Interviewer: The target is a DUF1488 family protein from Bradyrhizobium sp.

Target sequence: MLTAGQFQDYDFNRMVVRFTMKNDEASVACAISTDAMDALEGSSRTPPDQREQQFLRLLDRIETRAAQKFSAVELEGNPPGVILRAIDFRTPL

Starting nanobody, numbered sequentially: QVQLQESGGGLVQAGGSLRLSCAASGRTSSLTAMGWFRQAPGKEREFVAAIVLGIDYTYDADSVKGRFAISRDNAKNTVYLQMNSLKPEDTAVYYCAASSSASIRRTAETFNYWGQGTQVTVSS

Structure prediction before any mutation:
């Protein structure tokens, strides 16, 4: 089970915030797109220097969704981890 | 190139156990996952179990949950499938599979290296 999301940095080139989560003793690389975070707050064009605080405000929702994707084996990246995008927070019909 | 070699298949009575091994060789540093699929005659190849390398996360199909367990050697080039409480419906050719893909799923499309297969036959 993924727990303990921790901010790593903002990657401007990829437009994601990187963070880590724990699966027991293993560290899992994660990211969430800036578009996803803005959509969750109903905002646009959040300044880069506010991205860490934005992440921290959304942390519970970010952790919950990342844990869901991890348990469903929806992994990507090298090393494999969870990447969250706006579609990951849309309610299916 | 990655080469996969399975071993450990054979004939076993229902309720019995087998352990399959898969050794990977070649350019193994690019691998992200290793696992097992199986194919019974007349059926599509189905996922059995896999391990995400680097984080050692294991996952398995519902049909084998609690009976089969995937593990790997600390040397990280060999994975094992421990099969317990075997049933006649587990009879199939078992294929080792590996992925170098950045994207990991339960489906066969994720896996781009395959072994030749080893026969497992479970008699009633």
């Amino acid at each position: 089970m993924l727990t303990a999301g921790q901010f790593q940095d903002y990657d401007f080139n990829r437009m994601v915030v990187r963070f880590t989560m724990k699966n027991d003793e293993a560290s899992v690389a994660c990211a969430i797109s800036t578009d996803a975070m803005d959509a969750l707050e109903g905002s646009s064009r959040t300044p880069p220097d506010q991205r860490e605080q934005q992440f921290l405000r959304l942390l519970d929702r970010i952790e919950t969704r990342a844990a869901q994707k991890f348990s469903a084996v929806e992994l990507e990246g090298n090393p494999p981890g969870v990447i969250l995008r706006a579609i990951d927070f849309r309610t299916p019909l | 190139q990655v080469q996969l070699q399975e071993s450990g298949g054979g004939l076993v009575q229902a309720g019995g156990s087998l352990r399959l091994s898969c050794a990977a060789s070649g350019r193994t540093s690019s691998l992200t996952a290793m696992g097992w699929f199986r194919q019974a005659p007349g059926k599509e190849r189905e996922f059995v179990a896999a391990i995400v390398l680097g984080i050692d996360y294991t996952y398995d199909a519902d049909s084998v949950k609690g009976r089969f367990a995937i593990s790997r050697d600390n040397a990280k080039n060999t994975v094992y499938l421990q099969m317990n409480s075997l049933k006649p419906e587990d009879t199939a050719v078992y294929y080792c599979a590996a992925s170098s893909s950045a994207s990991i799923r339960r489906t066969a499309e994720t896996f781009n290296y395959w072994g030749q297969g080893t026969q497992v036959t479970v008699s009633s």

Designer: The structures here are models, so every effect on binding is a prediction rather than a measurement.

Interviewer: Does Y to L at position 59 make the binder less effective?

Designer: Yes, it is predicted to be less effective than the starting design. Y59, in the binder's CDR2, rests against the target's V73. With leucine, the model cannot place the binder reliably, which suggests that greasiness alone does not replace tyrosine here.

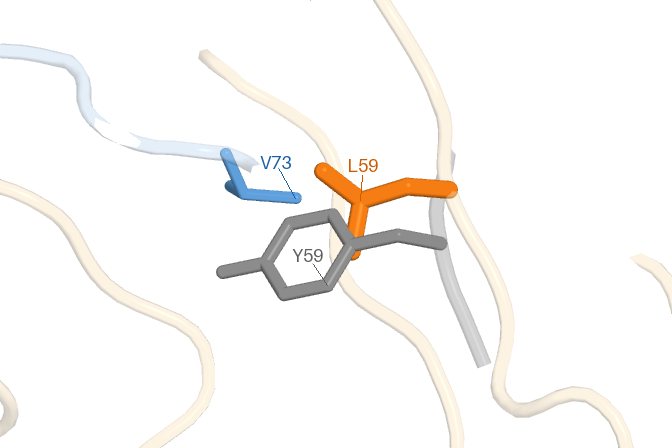
Y to L at position 59 beside target V73, with the old side chain gray, the new one orange and target residues blue. Throughout, dashed lines are the polar contacts of just the one model drawn; the description keeps to bonds found in a majority of the models.

Interviewer: What follows from T to A at position 32, I to L at 104 and T to D at 110?

Designer: Decline, as modelled. In CDR3, I104 forms a backbone-to-backbone hydrogen bond with target L75 and leans on P80. T32, in CDR1, only grazes P80, and T110 has no lasting contact. The variant has no dependable pose, and no single substitution can be blamed.

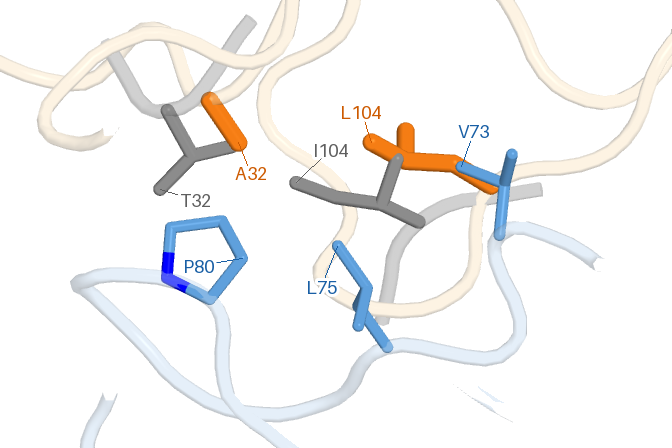
I to L at position 104 and T to A at 32, with target V73, L75 and P80.

Interviewer: Up, down or flat for S to T at position 100, I to L at 104 and T to K at 107?

Designer: Flat, in the prediction. L104 keeps both of isoleucine's contacts, while positions 100 and 107 stay out of steady reach of the target. The binder's R105 loses its hydrogen bond to the target's L75 backbone, at no evident net cost. Leucine looks tolerable at 104, but the starting design stays.

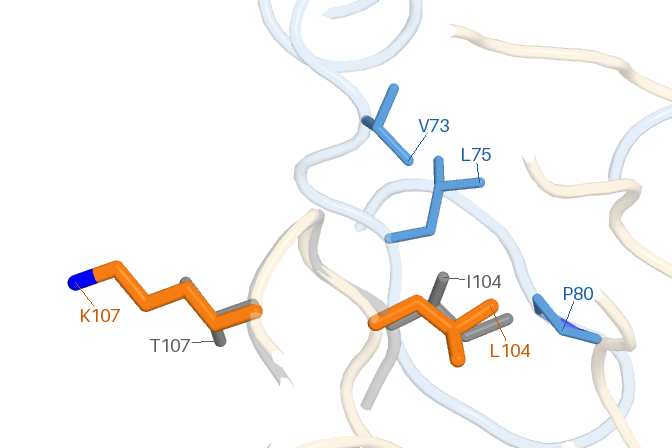
I to L at position 104 and T to K at 107, with target V73, L75 and P80.

Interviewer: Is binding tighter or looser with T to I at position 32, S to G at 101 and I to L at 104?

Designer: Neither; it is expected to be about the same. I32 now lies against target N78 and P80, L104 adds packing on L75, and position 101 remains uninvolved. The extra contact brings no clear gain, so nothing is carried forward.

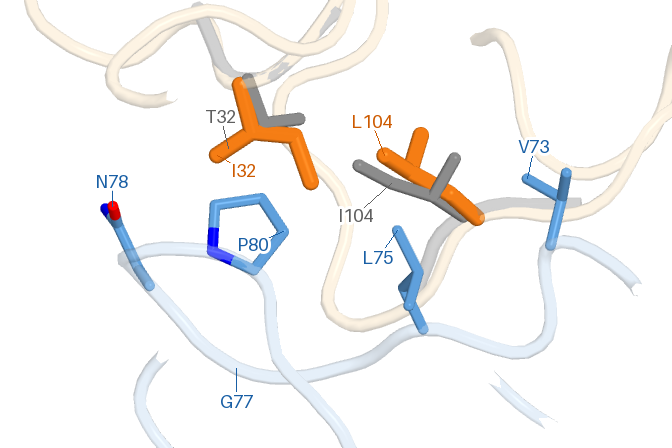
I to L at position 104 and T to I at 32, with target V73, L75, G77, N78 and P80.

Interviewer: Which way does A to Y at position 102 push binding?

Designer: Upward, by prediction. A102, in CDR3, touches target G77 and pairs with it backbone to backbone. Tyrosine preserves that and reaches N78, adding packing and a hydrogen bond. A large ring with a polar tip seems to suit this stretch of loop, and the variant becomes the best design so far.

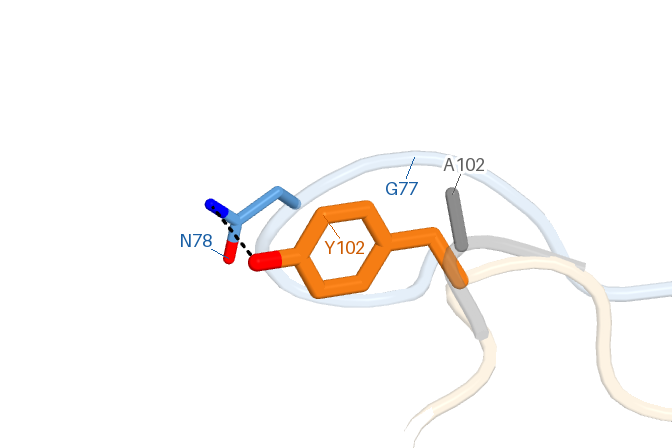
A to Y at position 102, with target G77 and N78.

Interviewer: Do Y to F at position 57, Y to N at 102 and R to H at 106 weaken the binder?

Designer: Yes, it is predicted to be much weaker than the best design so far, with no credible pose. F57 lacks the hydroxyl that can bond to the target's F70 backbone, N102 gives up the ring against G77 and N78, and H106 shortens a side chain that lay on V73. Any of these could contribute.

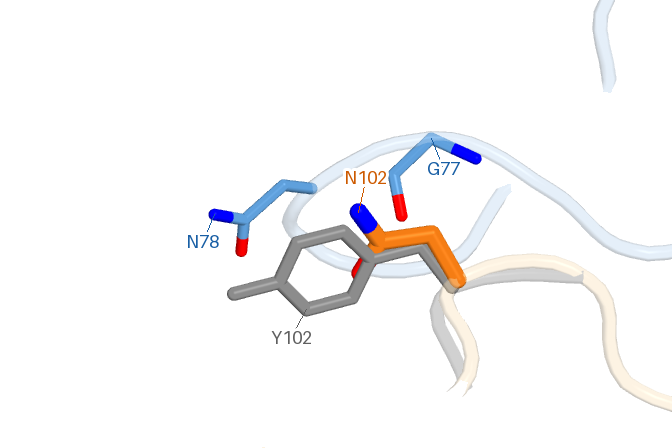
Y to N at position 102, with target G77 and N78.

Interviewer: How would you sum up I to V at position 55, Y to F at 59 and R to G at 105?

Designer: A steep predicted decline. I55 sits against target F70, Y59 against V73, and R105 lies along E74 while hydrogen bonding to the L75 backbone. All three side chains lose atoms, position 105 most drastically, and the binder no longer settles convincingly. Their separate effects are unresolved.

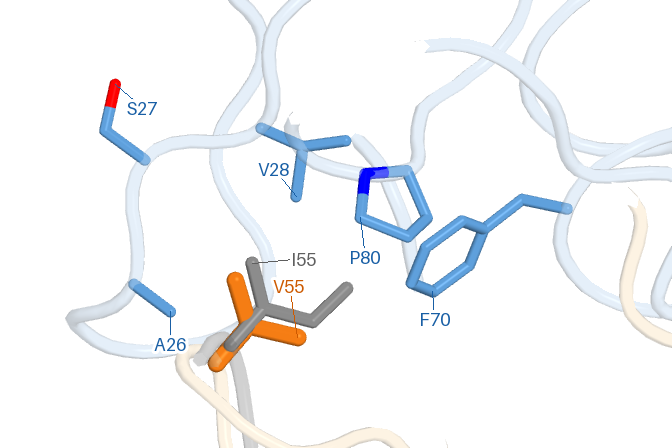
I to V at position 55, overlaid on the earlier design's pose, with target A26, S27, V28, F70 and P80.

Interviewer: Up, down or flat for R to L at position 105 alone?

Designer: Far down, in the model, and the pose is uncertain. Leucine has neither arginine's reach nor its hydrogen bond donors. Arginine's positive charge may also suit the neighboring acidic E74 of the target, though that is an inference.

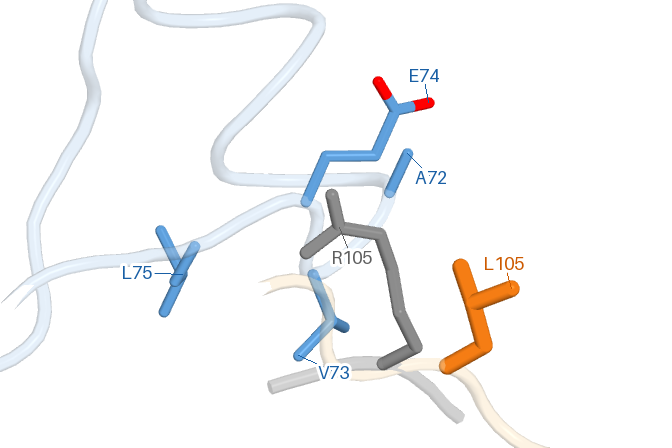
R to L at position 105, with target A72, V73, E74 and L75.

Interviewer: Does I to V at position 55, by itself, bind more tightly or more loosely?

Designer: More loosely, the prediction says, and without a trustworthy pose. Valine is one carbon smaller, so with these CDR2 neighbors it may fit less snugly against target F70. The best design so far keeps I55.

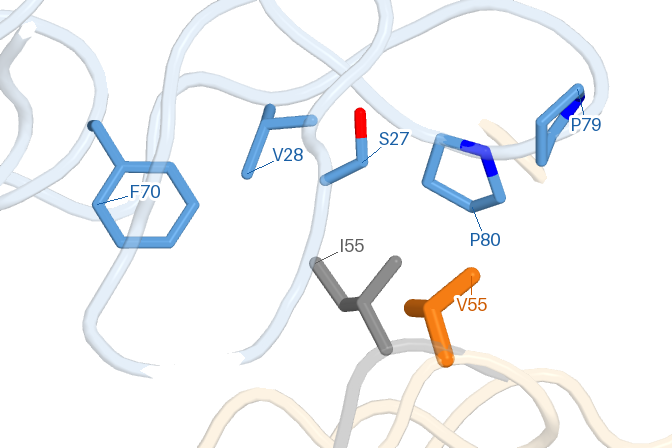
I to V at position 55, with target S27, V28, F70, P79 and P80.

Interviewer: Where do V to F at position 52, S to F at 103 and R to W at 106 take binding?

Designer: Sharply downward, as computed. V52 touches target P80, S103 skims L75 and E76, and R106 rests on V73. Three new aromatic rings may crowd the target's loop, but with no reliable placement that remains a guess.

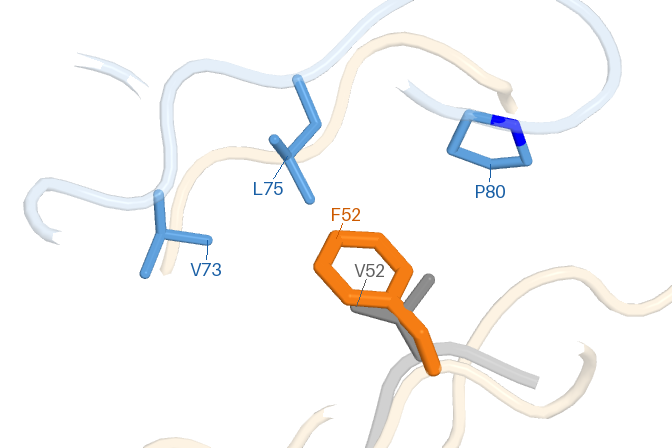
V to F at position 52, overlaid on the earlier design's pose, with target V73, L75 and P80.

Interviewer: Is the binder less effective with T to N at position 32, I to V at 55 and Y to L at 57?

Designer: No, it is predicted to be far more effective, and becomes the best design so far. N32 touches target P80 as threonine did. L57 stays against F70 but gives up tyrosine's hydrogen bond. V55 now packs against V28 as well as F70, the backbones of V55 and the binder's D56 both hydrogen bond to target N23, and V52 gains contact with L75. Y102 loses its hydrogen bond to N78.

Since V55 alone is unfavorable, its setting evidently matters. Perhaps smaller residues at both 55 and 57 let CDR2 settle against the target's strands, but the credit belongs to the combination.

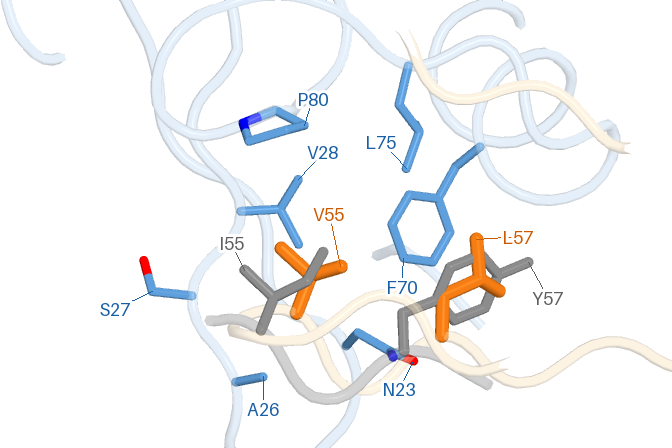
I to V at position 55 and Y to L at 57, with target N23, A26, S27, V28, F70, L75 and P80.

Interviewer: Briefly, what is the consequence of R to W at position 105?

Designer: A large decline in predicted binding. Tryptophan still lies against target E74, but the hydrogen bond to the L75 backbone is gone, as is the positive charge. Bulk alone apparently cannot stand in for arginine.

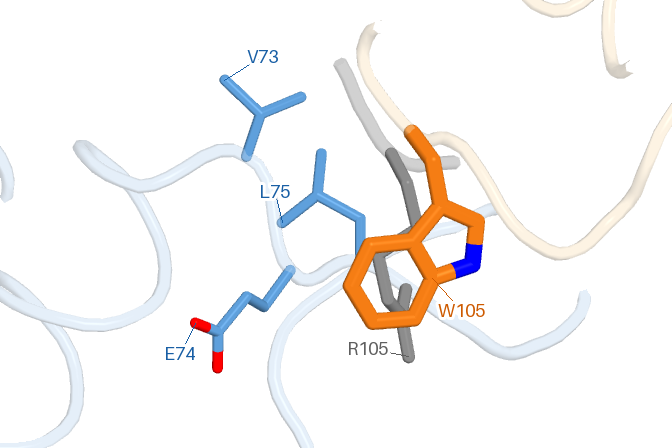
R to W at position 105, with target V73, E74 and L75.

Interviewer: Up, down or flat for N to W at position 32, G to N at 54 and A to E at 108?

Designer: Up, as modelled, making this the best design so far. W32 covers target P79 as well as P80, and aromatic faces often sit well on proline rings. Where G54 only brushed A26 and S27, N54 hydrogen bonds to the P80 backbone. Position 108 makes no steady contact either way. W32 and N54 are plausible contributors, though neither is isolated.

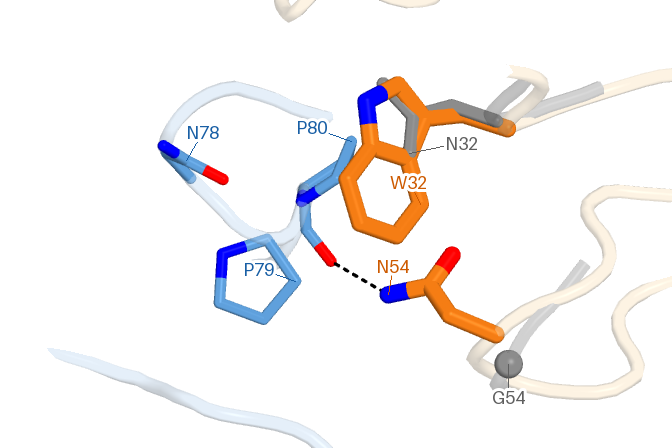
N to W at position 32 and G to N at 54, with target N78, P79 and P80.

Interviewer: Is the hold tighter or looser with I to F at position 104?

Designer: Much looser, according to the prediction. F104 packs against target L75 and P80, but its backbone hydrogen bond with L75 disappears. The binder's R105 also leaves E74, while L57 picks up V73. Isoleucine and leucine can both keep the backbone pairing, so the ring probably nudges CDR3 out of place.

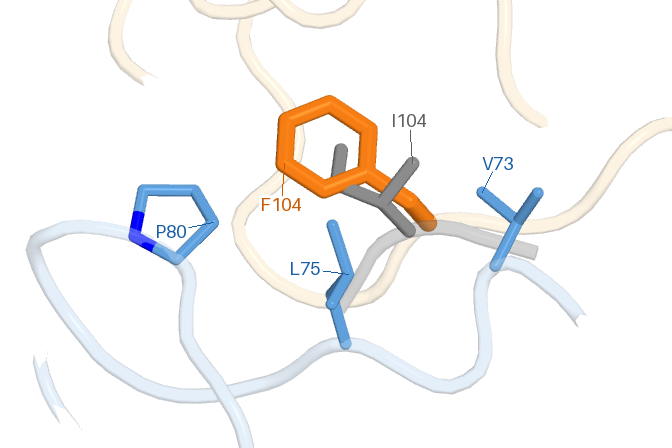
I to F at position 104, with target V73, L75 and P80.

Interviewer: In which direction does R to E at position 105 move binding?

Designer: Steeply downward in the model, with no convincing pose. Glutamate's side chain cannot donate a hydrogen bond to the target's L75 backbone, and its negative charge may repel E74. Uncharged replacements also fare badly, so repulsion is unlikely to be the whole explanation.

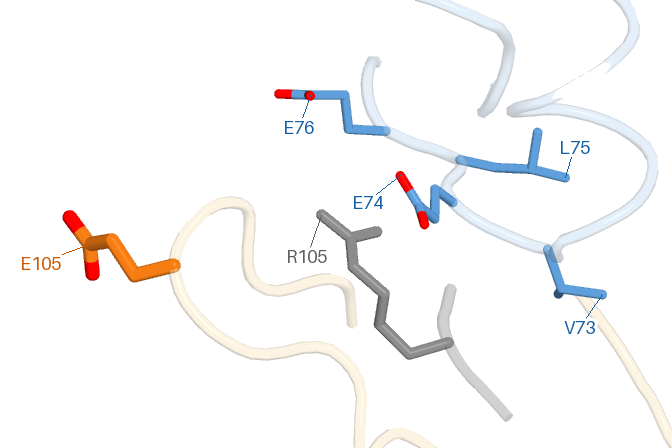
R to E at position 105, overlaid on the earlier design's pose, with target V73, E74, L75 and E76.

Interviewer: Does Y to T at position 59 reduce the binder's effectiveness?

Designer: Yes, that is the prediction. Threonine still touches target V73, so the contacts do not explain the drop. Leucine also falls short here, hinting that tyrosine's broad ring matters.

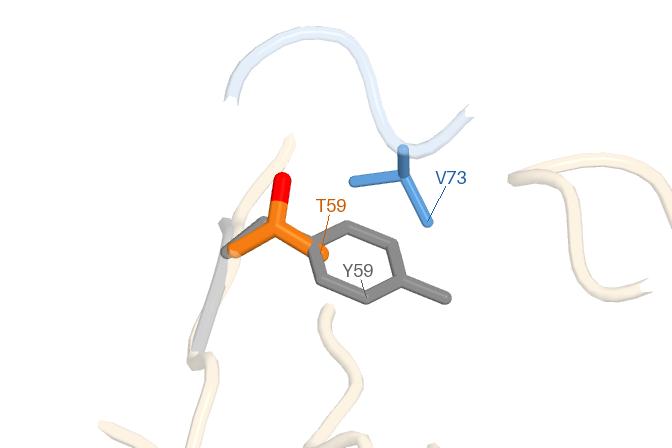
Y to T at position 59, with target V73.

Interviewer: Which design is best overall, and what does this target want?

Designer: The one carrying W32, N54, V55, L57, Y102 and E108. It has a confidently modelled interface and is predicted to bind far better than the start.

Final sequence: QVQLQESGGGLVQAGGSLRLSCAASGRTSSLWAMGWFRQAPGKEREFVAAIVLNVDLTYDADSVKGRFAISRDNAKNTVYLQMNSLKPEDTAVYYCAASSSYSIRRTEETFNYWGQGTQVTVSS

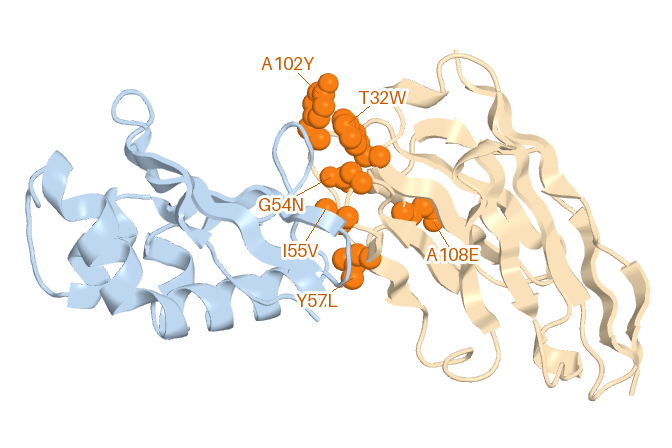
The whole final complex, with the target pale blue, the binder pale orange and side chains that differ from the start as orange spheres.

The predictions favor a binder that grips the target's loop from V73 to P80. In CDR3, that means backbone pairing with G77 and L75, tyrosine at 102, an aliphatic isoleucine or leucine at 104, and arginine at 105 alongside E74. The binder's Y59 and R106 cover target V73, and V52 meets L75. Around target P79 and P80, they favor a broad ring at 32 together with a hydrogen-bonding asparagine at 54. Against target V28 and F70, they favor compact hydrophobic residues at 55 and 57, introduced along with the change at 32, with the CDR2 backbone reaching N23.

They argue against replacing R105, putting phenylalanine at 104, shrinking Y59, trimming position 55 on its own, or loading 52, 103 and 106 with aromatic rings all at once.